Biochemist: The target is an EthD domain-containing protein from Chloroflexota, possibly a single domain of it: MEGRYPNGLLLAITNCNDASKGDEFDRWYNHIHFPDVTASGIFKHPIRFANTDPDSPRGQYAATYETDYEDAAIALADNREASAKLRPDGGRGSELIESVFVDVFKRTGGEFSTSVRPTRGILLVLSNCTDPSREEEFNRWYEDVHFPDILNVGQFHTAYRYENVNPESSAKYLAIYETDNADPADARAQHTKLMEGWGQQRHLFSDMEVVSSMTARRVWPRLD

The starting design is a 63-residue minibinder: MVDIDDLTLSELREIFERRTGSRPPRDGDFFVEDDRLRHRSDDGTVSVAEAFFDPEAGLLLIR

Predicted starting complex, target first:
Amino acid sequence: MEGRYPNGLLLAITNCNDASKGDEFDRWYNHIHFPDVTASGIFKHPIRFANTDPDSPRGQYAATYETDYEDAAIALADNREASAKLRPDGGRGSELIESVFVDVFKRTGGEFSTSVRPTRGILLVLSNCTDPSREEEFNRWYEDVHFPDILNVGQFHTAYRYENVNPESSAKYLAIYETDNADPADARAQHTKLMEGWGQQRHLFSDMEVVSSMTARRVWPRLD
Amino acid sequence: MVDIDDLTLSELREIFERRTGSRPPRDGDFFVEDDRLRHRSDDGTVSVAEAFFDPEAGLLLIR
Repeated sequence: MEGRYPNGLLLAITNCNDASKGDEFDRWYNHIHFPDVTASGIFKHPIRFANTDPDSPRGQYAATYETDYEDAAIALADNREASAKLRPDGGRGSELIESVFVDVFKRTGGEFSTSVRPTRGILLVLSNCTDPSREEEFNRWYEDVHFPDILNVGQFHTAYRYENVNPESSAKYLAIYETDNADPADARAQHTKLMEGWGQQRHLFSDMEVVSSMTARRVWPRLD
Repeated sequence: MVDIDDLTLSELREIFERRTGSRPPRDGDFFVEDDRLRHRSDDGTVSVAEAFFDPEAGLLLIR
């Protein structure tokens, strides 16, 4: 069982801008970029995921980094300060990276529990509420109805919800669902099929905007 | 010689245990710095294994 720090999350959705250099991009990400991002110890538990849809306009890869800071906005500020001291000339960049979406999120909700089941894949969902007068209702629905329904189907063992610390971002909210299925697109497909079999109304909250959604398989570090 | 990208977390812990005499805790992260495999624990303690990374080949060299 891995160490988990879900109080906050740095999410980076990226593309490799040269398809012929995918192996070079992967090695740089895993062995240069991840160590540089985590060098301060503020962001930890780096995992890289590959989108199950290789042609997706939503991005080819997602990387997640966790923090045990209670306030992820402070984690972001402290990490920027520490990084400037550790790498005054900047990090060891790559010309291959194209950033699609990069933000830091603070976990919402109360106590959390971590599953003993491994995280081999994720479903991530970036969202907004389109009616500000319903935002409290949206957040209650997400926590009290949506998450329990998804977890009760049994295809995802863990769900975390976050609020973006960047008020200028295109997406205010992030939900991450974790599965021990190495084929998370299959987990999502089975989830959808089982929900239809339950006969329950499963439409989205009427004022929920889905900015981006992907299923992604864990590619590094590897699990047994 | 092994490709580090083919190693699982369990295999990385076994390499560290063999090279240092103790199994690293389940928390923390493995990384490469100065061509050597390292582990940083939650308290910031860094352990170094005698297992070298060849950046051109992407290979972890084990004695």

Structural biologist: All structures and outcomes here are computed predictions, and none is an experimental measurement.

Biochemist: The first round changes the binder with T8→I and A57→R. What happens?

Structural biologist: The pair is expected to hurt. Binder loop residue T8 rests against target R222, L223 and D224, hydrogen bonding to D224, while A57 only grazes target R27. Isoleucine lacks threonine's hydroxyl, which may matter, but the variant has no reliable placement from which to read new contacts.

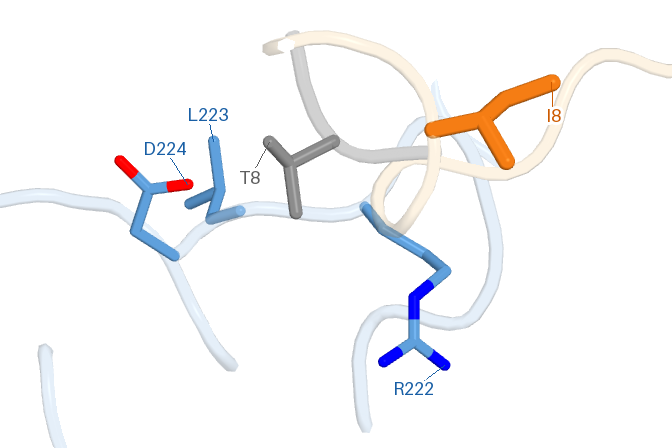
T8→I overlaid on the earlier pose near target R222, L223 and D224, with the old side chain gray, the new one orange and target residues blue. Dashes in these pictures mark polar contacts in a single prediction; the description keeps to bonds found in a majority of the models.

Biochemist: What about D5→S with L9→Q?

Structural biologist: These are expected to hurt, leaving the binding mode uncertain. Binder D5 hydrogen bonds to target H31 and W220. L9, in the binder's first helix, lies against target E2, P221 and L223. Serine may lose aspartate's reach, and glutamine gives up leucine's hydrophobic surface.

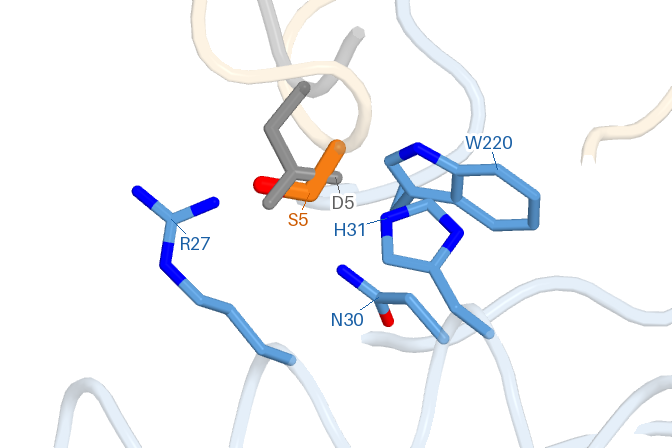
D5→S overlaid on the earlier pose, with target R27, N30, H31 and W220.

Biochemist: And L9→Y with A57→F?

Structural biologist: That should hurt, and no dependable complex emerges. Tyrosine may be too bulky where leucine fits against target P221 and L223, though the larger side chain at binder position 57 could also be responsible.

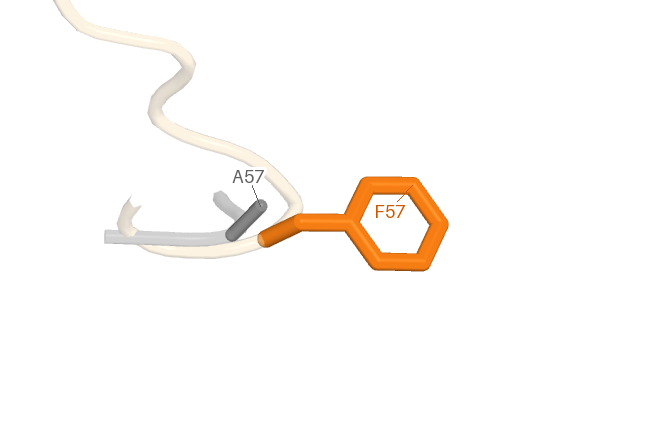
A57→F overlaid on the earlier pose, with no target residue close enough to draw.

Biochemist: How do D6→N and L7→A fare?

Structural biologist: They are expected to hurt. Both original loop residues merely brush target R222, so their contacts hardly explain why the variant cannot be placed with confidence. Losing a negative charge near that arginine is one possibility.

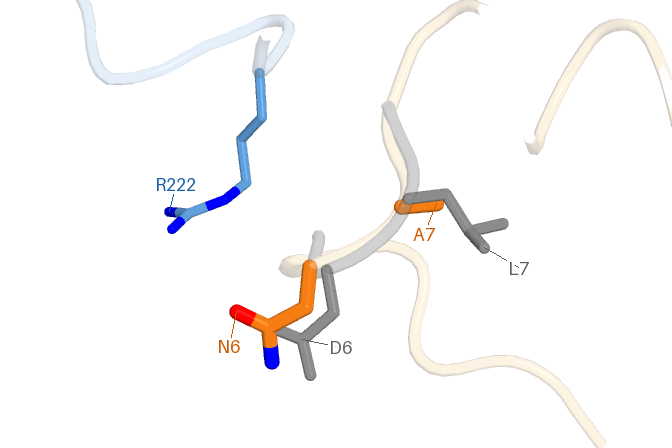
D6→N and L7→A beside target R222.

Biochemist: Next come D27→W and V32→K.

Structural biologist: The prediction is that they hurt. Binder D27, in a loop, skims target G3 and Y5, and V32, on the first strand, skims target H31 and P35. Both replacements are longer and might crowd the target, but their placement is unresolved.

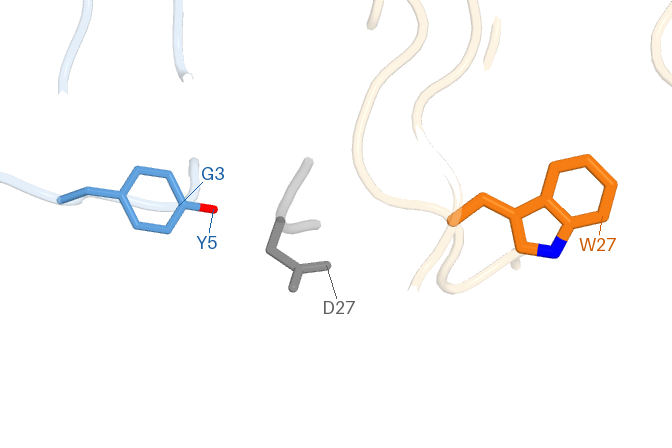
D27→W overlaid on the earlier pose, with target G3 and Y5.

Biochemist: What do D5→V and D6→E do?

Structural biologist: Expect them to hurt, with no settled pose. Glutamate keeps the charge near target R222, but valine's side chain cannot hydrogen bond to target H31 or W220. Both replacements of D5 so far remove its carboxylate, although neither comes alone.

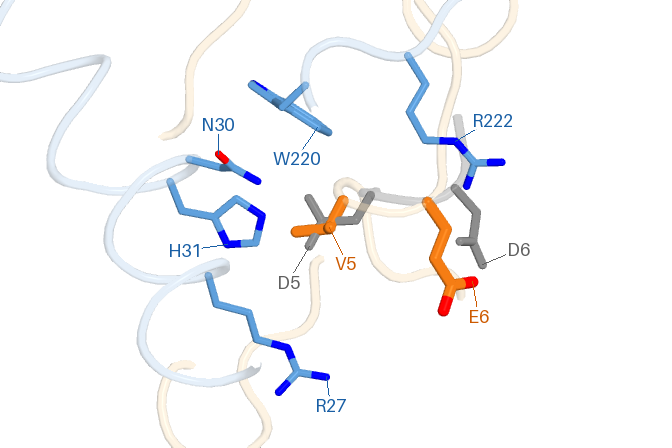
D5→V and D6→E with target R27, N30, H31, W220 and R222.

Biochemist: And methionines, G28→M and F30→M?

Structural biologist: They are expected to hurt, and the docking becomes unclear. Binder G28 has only glancing contact with target Y5, as does F30 with target W220. Losing a flexible loop glycine or a strand's aromatic ring might instead disturb the binder's own fold.

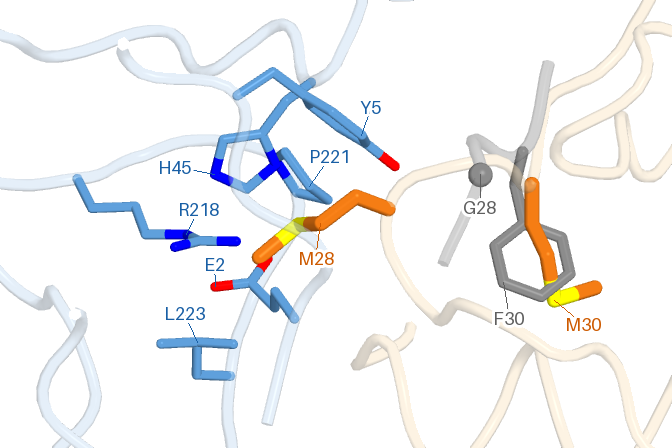
G28→M and F30→M overlaid on the earlier pose, with target E2, Y5, H45, R218, P221 and L223.

Biochemist: What comes of L7→P with S10→D?

Structural biologist: This combination should hurt, and it yields no trustworthy arrangement. Binder S10 hydrogen bonds to target D224, so an aspartate there would plausibly face a like charge. Proline also restricts the loop backbone near target R222.

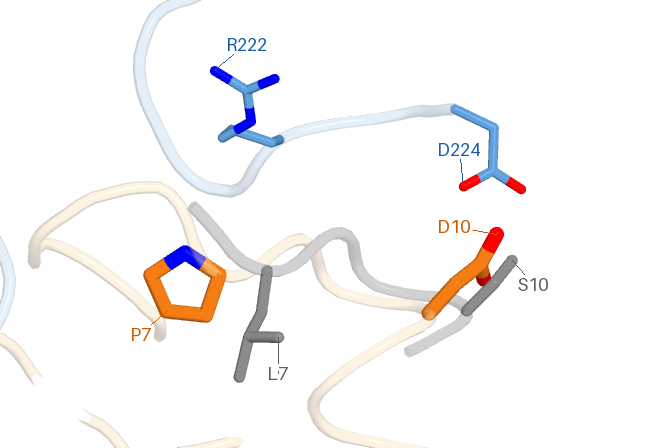
L7→P and S10→D overlaid on the earlier pose, with target R222 and D224.

Biochemist: How about L9→K and D29→N?

Structural biologist: Those are expected to hurt, with the complex poorly defined. Lysine puts a charge where leucine meets target P221 and L223. Binder D29, on the first strand, touches target P46 and hydrogen bonds to the backbone of target H45. Asparagine could in principle do both, but the changes cannot be separated.

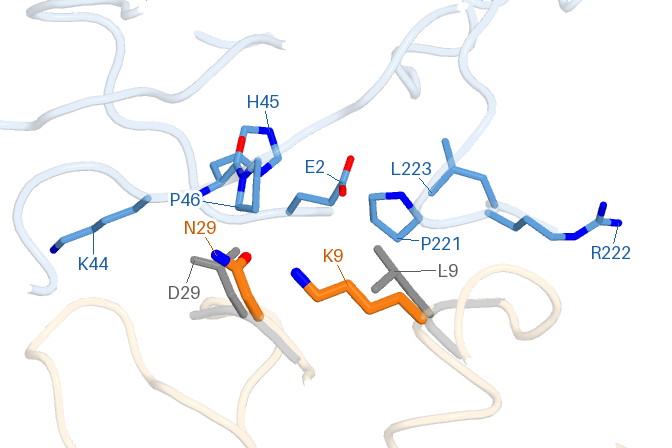
L9→K and D29→N overlaid on the earlier pose, with target E2, K44, H45, P46, P221, R222 and L223.

Biochemist: Then D29→S with E56→A?

Structural biologist: The pair is predicted to hurt, and its position on the target is doubtful. Binder loop residue E56 has no lasting target contact. Serine may fall short of target H45 and offer P46 less surface, though an indirect effect of E56→A remains possible.

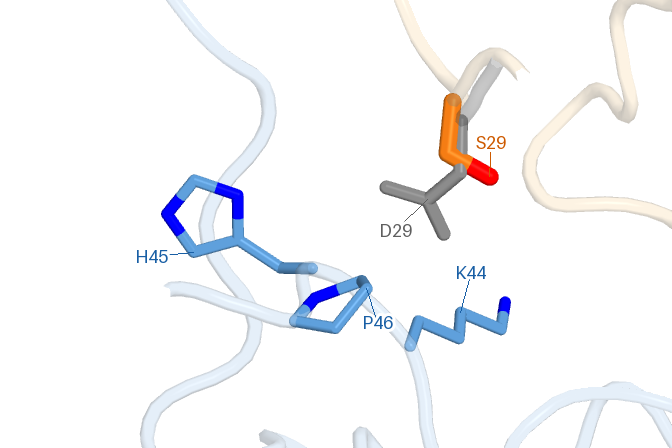
D29→S overlaid on the earlier pose, with target K44, H45 and P46.

Biochemist: What about glycines, T8→G and F53→G?

Structural biologist: They are expected to hurt, and no firm pose results. One removes the side chain lying along target R222 to D224. The other removes a ring on the binder's fourth strand that leans on target H31. Glycine may also loosen that strand.

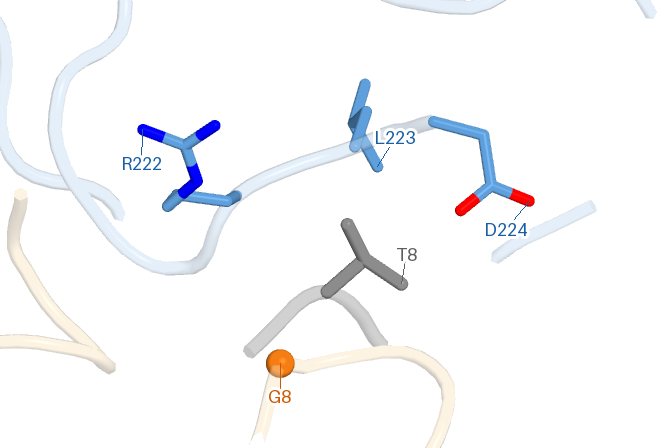
T8→G overlaid on the earlier pose, with target R222, L223 and D224.

Biochemist: And I4→N with V32→Y?

Structural biologist: These should hurt, leaving no clear binding mode. Binder I4, in the opening loop, sits against target H31, which V32 just reaches. Asparagine offers that ring less nonpolar surface, and tyrosine may be too large beside it.

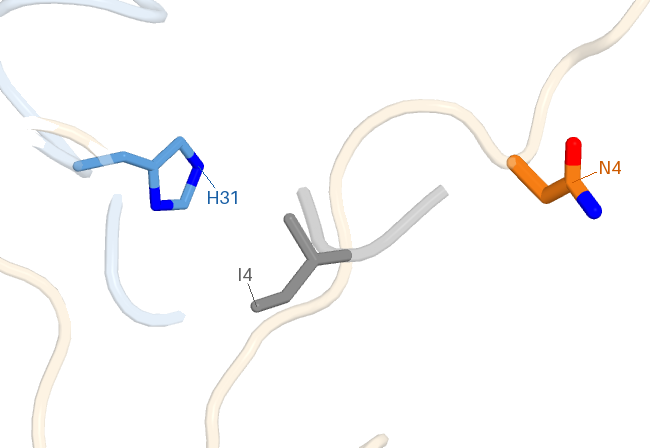
I4→N overlaid on the earlier pose, with target H31.

Biochemist: What follows from D29→T and F31→Y?

Structural biologist: Together they are expected to hurt. Binder F31, on the first strand, lies on target P35, and tyrosine retains the ring. Threonine removes the carboxylate near target H45. With the variant's placement uncertain, neither change can be singled out.

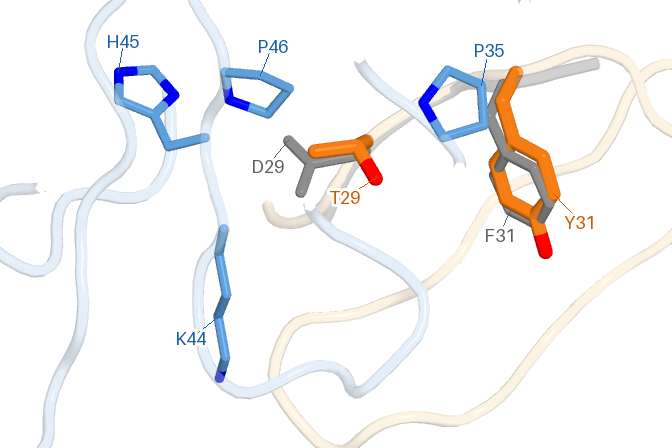
D29→T and F31→Y overlaid on the earlier pose, with target P35, K44, H45 and P46.

Biochemist: Now I4→V with V32→D?

Structural biologist: The expectation is that they hurt, and the complex is unresolved. Valine trims a carbon from the side chain touching target H31. Aspartate brings charge close to target H31 and P35, where shedding its water could be costly.

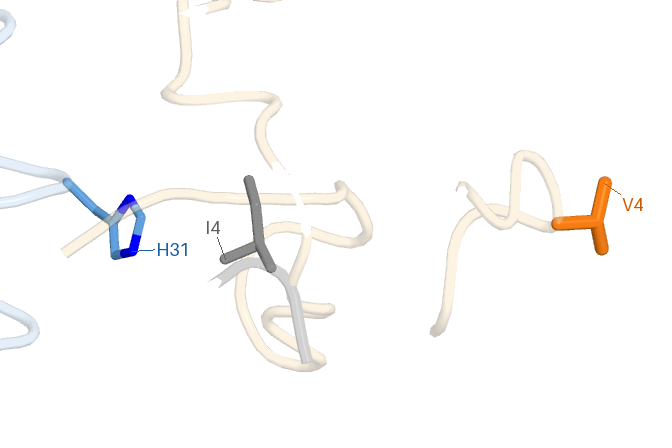
I4→V overlaid on the earlier pose, with target H31.

Biochemist: And D27→V with V32→P?

Structural biologist: They are expected to hurt, with no convincing pose, so the working design remains the starting sequence. The original residues' faint contacts explain little. Proline has no backbone NH and could disrupt the binder's first strand.

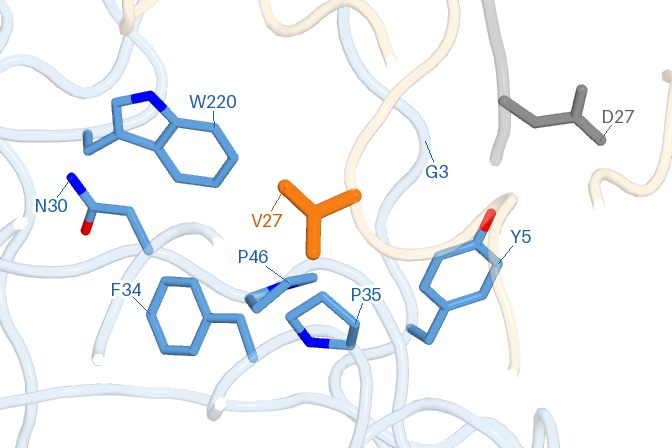
D27→V overlaid on the earlier pose, with target G3, Y5, N30, F34, P35, P46 and W220.

Biochemist: What about F31→Y with V32→A?

Structural biologist: This pair is expected to help greatly, and it becomes the working design. Binder Y31 stays on target P35. Where valine hardly reached target H31, A32 nestles against it and hydrogen bonds to it through the binder's backbone. The smaller side chain may let the strand come closer.

Elsewhere, binder E33 gains a salt bridge to target R92, and binder R40 settles against target P35 and hydrogen bonds to its backbone. Binder D5 and F53 stop packing against target H31, and D29 loses its bond to target H45. Since F31→Y also appears in the unfavorable pair with D29→T, it is not enough in every setting, but neither change is tested alone.

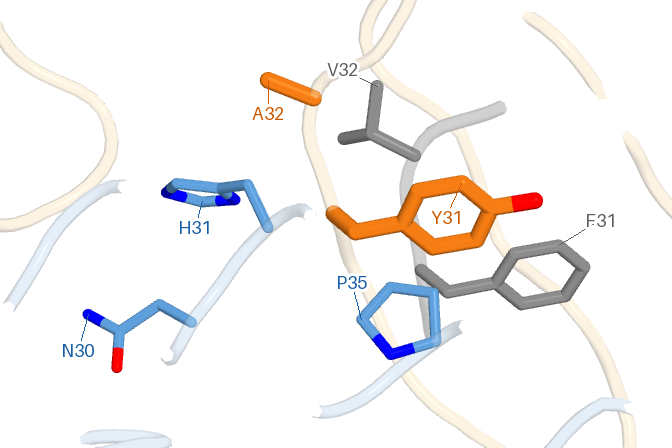
F31→Y and V32→A with target N30, H31 and P35.

Biochemist: On that working design, what do I4→L and A57→F do?

Structural biologist: They are expected to hurt badly, and are not kept. No credible pose remains. Leucine branches differently from isoleucine and may fit target H31 less well. Binder A57 has no stable target contact here, yet both rounds containing A57→F fare worse, so either change could be responsible.

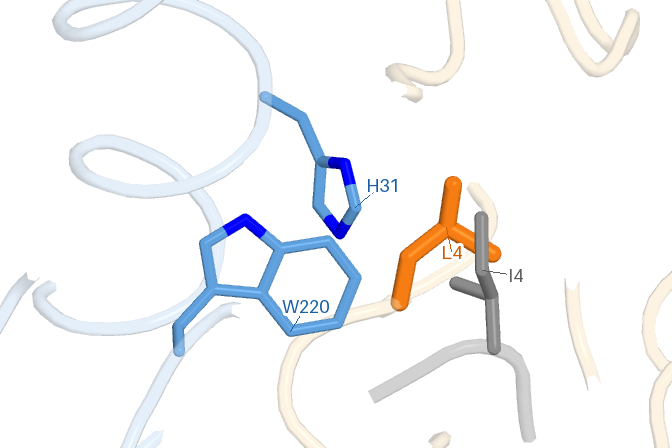
I4→L overlaid on the earlier pose, with target H31 and W220.

Biochemist: And D29→V with E50→P?

Structural biologist: These are expected to help, and both join the working design. Binder V29 touches target P46 as aspartate did, while loop position 50 makes no persistent contact before or after. Binder R40 adds a hydrogen bond to the backbone of target T38. With the H45 bond already gone, a nonpolar side chain may suit P46 better. The earlier asparagine, serine and threonine were all polar and replaced an aspartate that still made that bond. Proline might also stiffen its loop, so the credit stays with the pair.

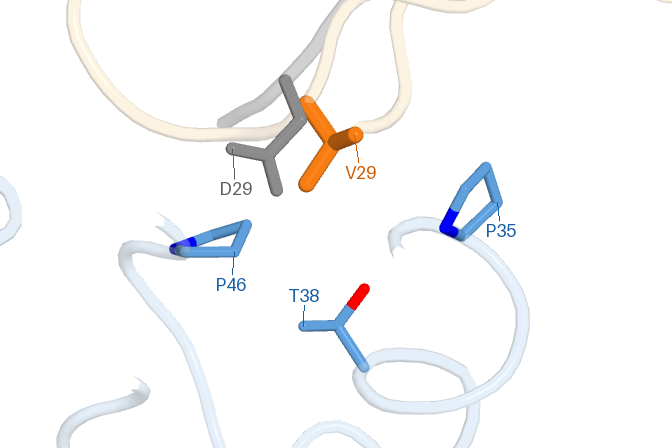
D29→V with target P35, T38 and P46.

Biochemist: Which design comes out best overall?

Structural biologist: The one carrying D29→V, F31→Y, V32→A and E50→P, which is predicted to be far better than the start and has a confidently modelled interface: MVDIDDLTLSELREIFERRTGSRPPRDGVFYAEDDRLRHRSDDGTVSVAPAFFDPEAGLLLIR

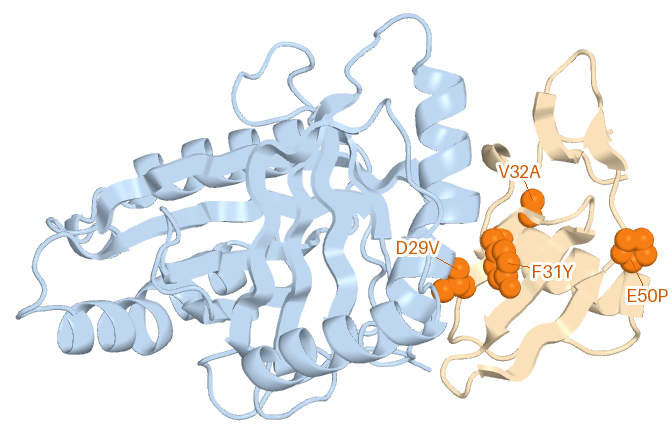
The whole final complex, with the target pale blue, the binder pale orange and side chains that differ from the start as orange spheres.

Biochemist: So what does this target want from a binder?

Structural biologist: The predictions favor close contact around target H31 and P35, with an aromatic ring at binder position 31, a small residue at 32, isoleucine at 4 and hydrogen-bonding aspartate at 5. Along target P221 to D224, they favor hydrophobic binder L9, whose backbone bonds to target R222, flanked by the hydroxyl-bearing T8 and S10, which bond to target D224.

Around these, the modelled interface uses nonpolar binder V29 on target P46, acidic E33 against target R92, the long R40 side chain bonding to target P35 and T38, and D42 bonding to target Y5.

The predictions disfavor bulk, charge or proline at binder position 32, polar or larger residues at 9, phenylalanine at 57, and replacing I4, D5, T8 or S10. Because every change comes in a pair, each of these warnings about a single position is an inference.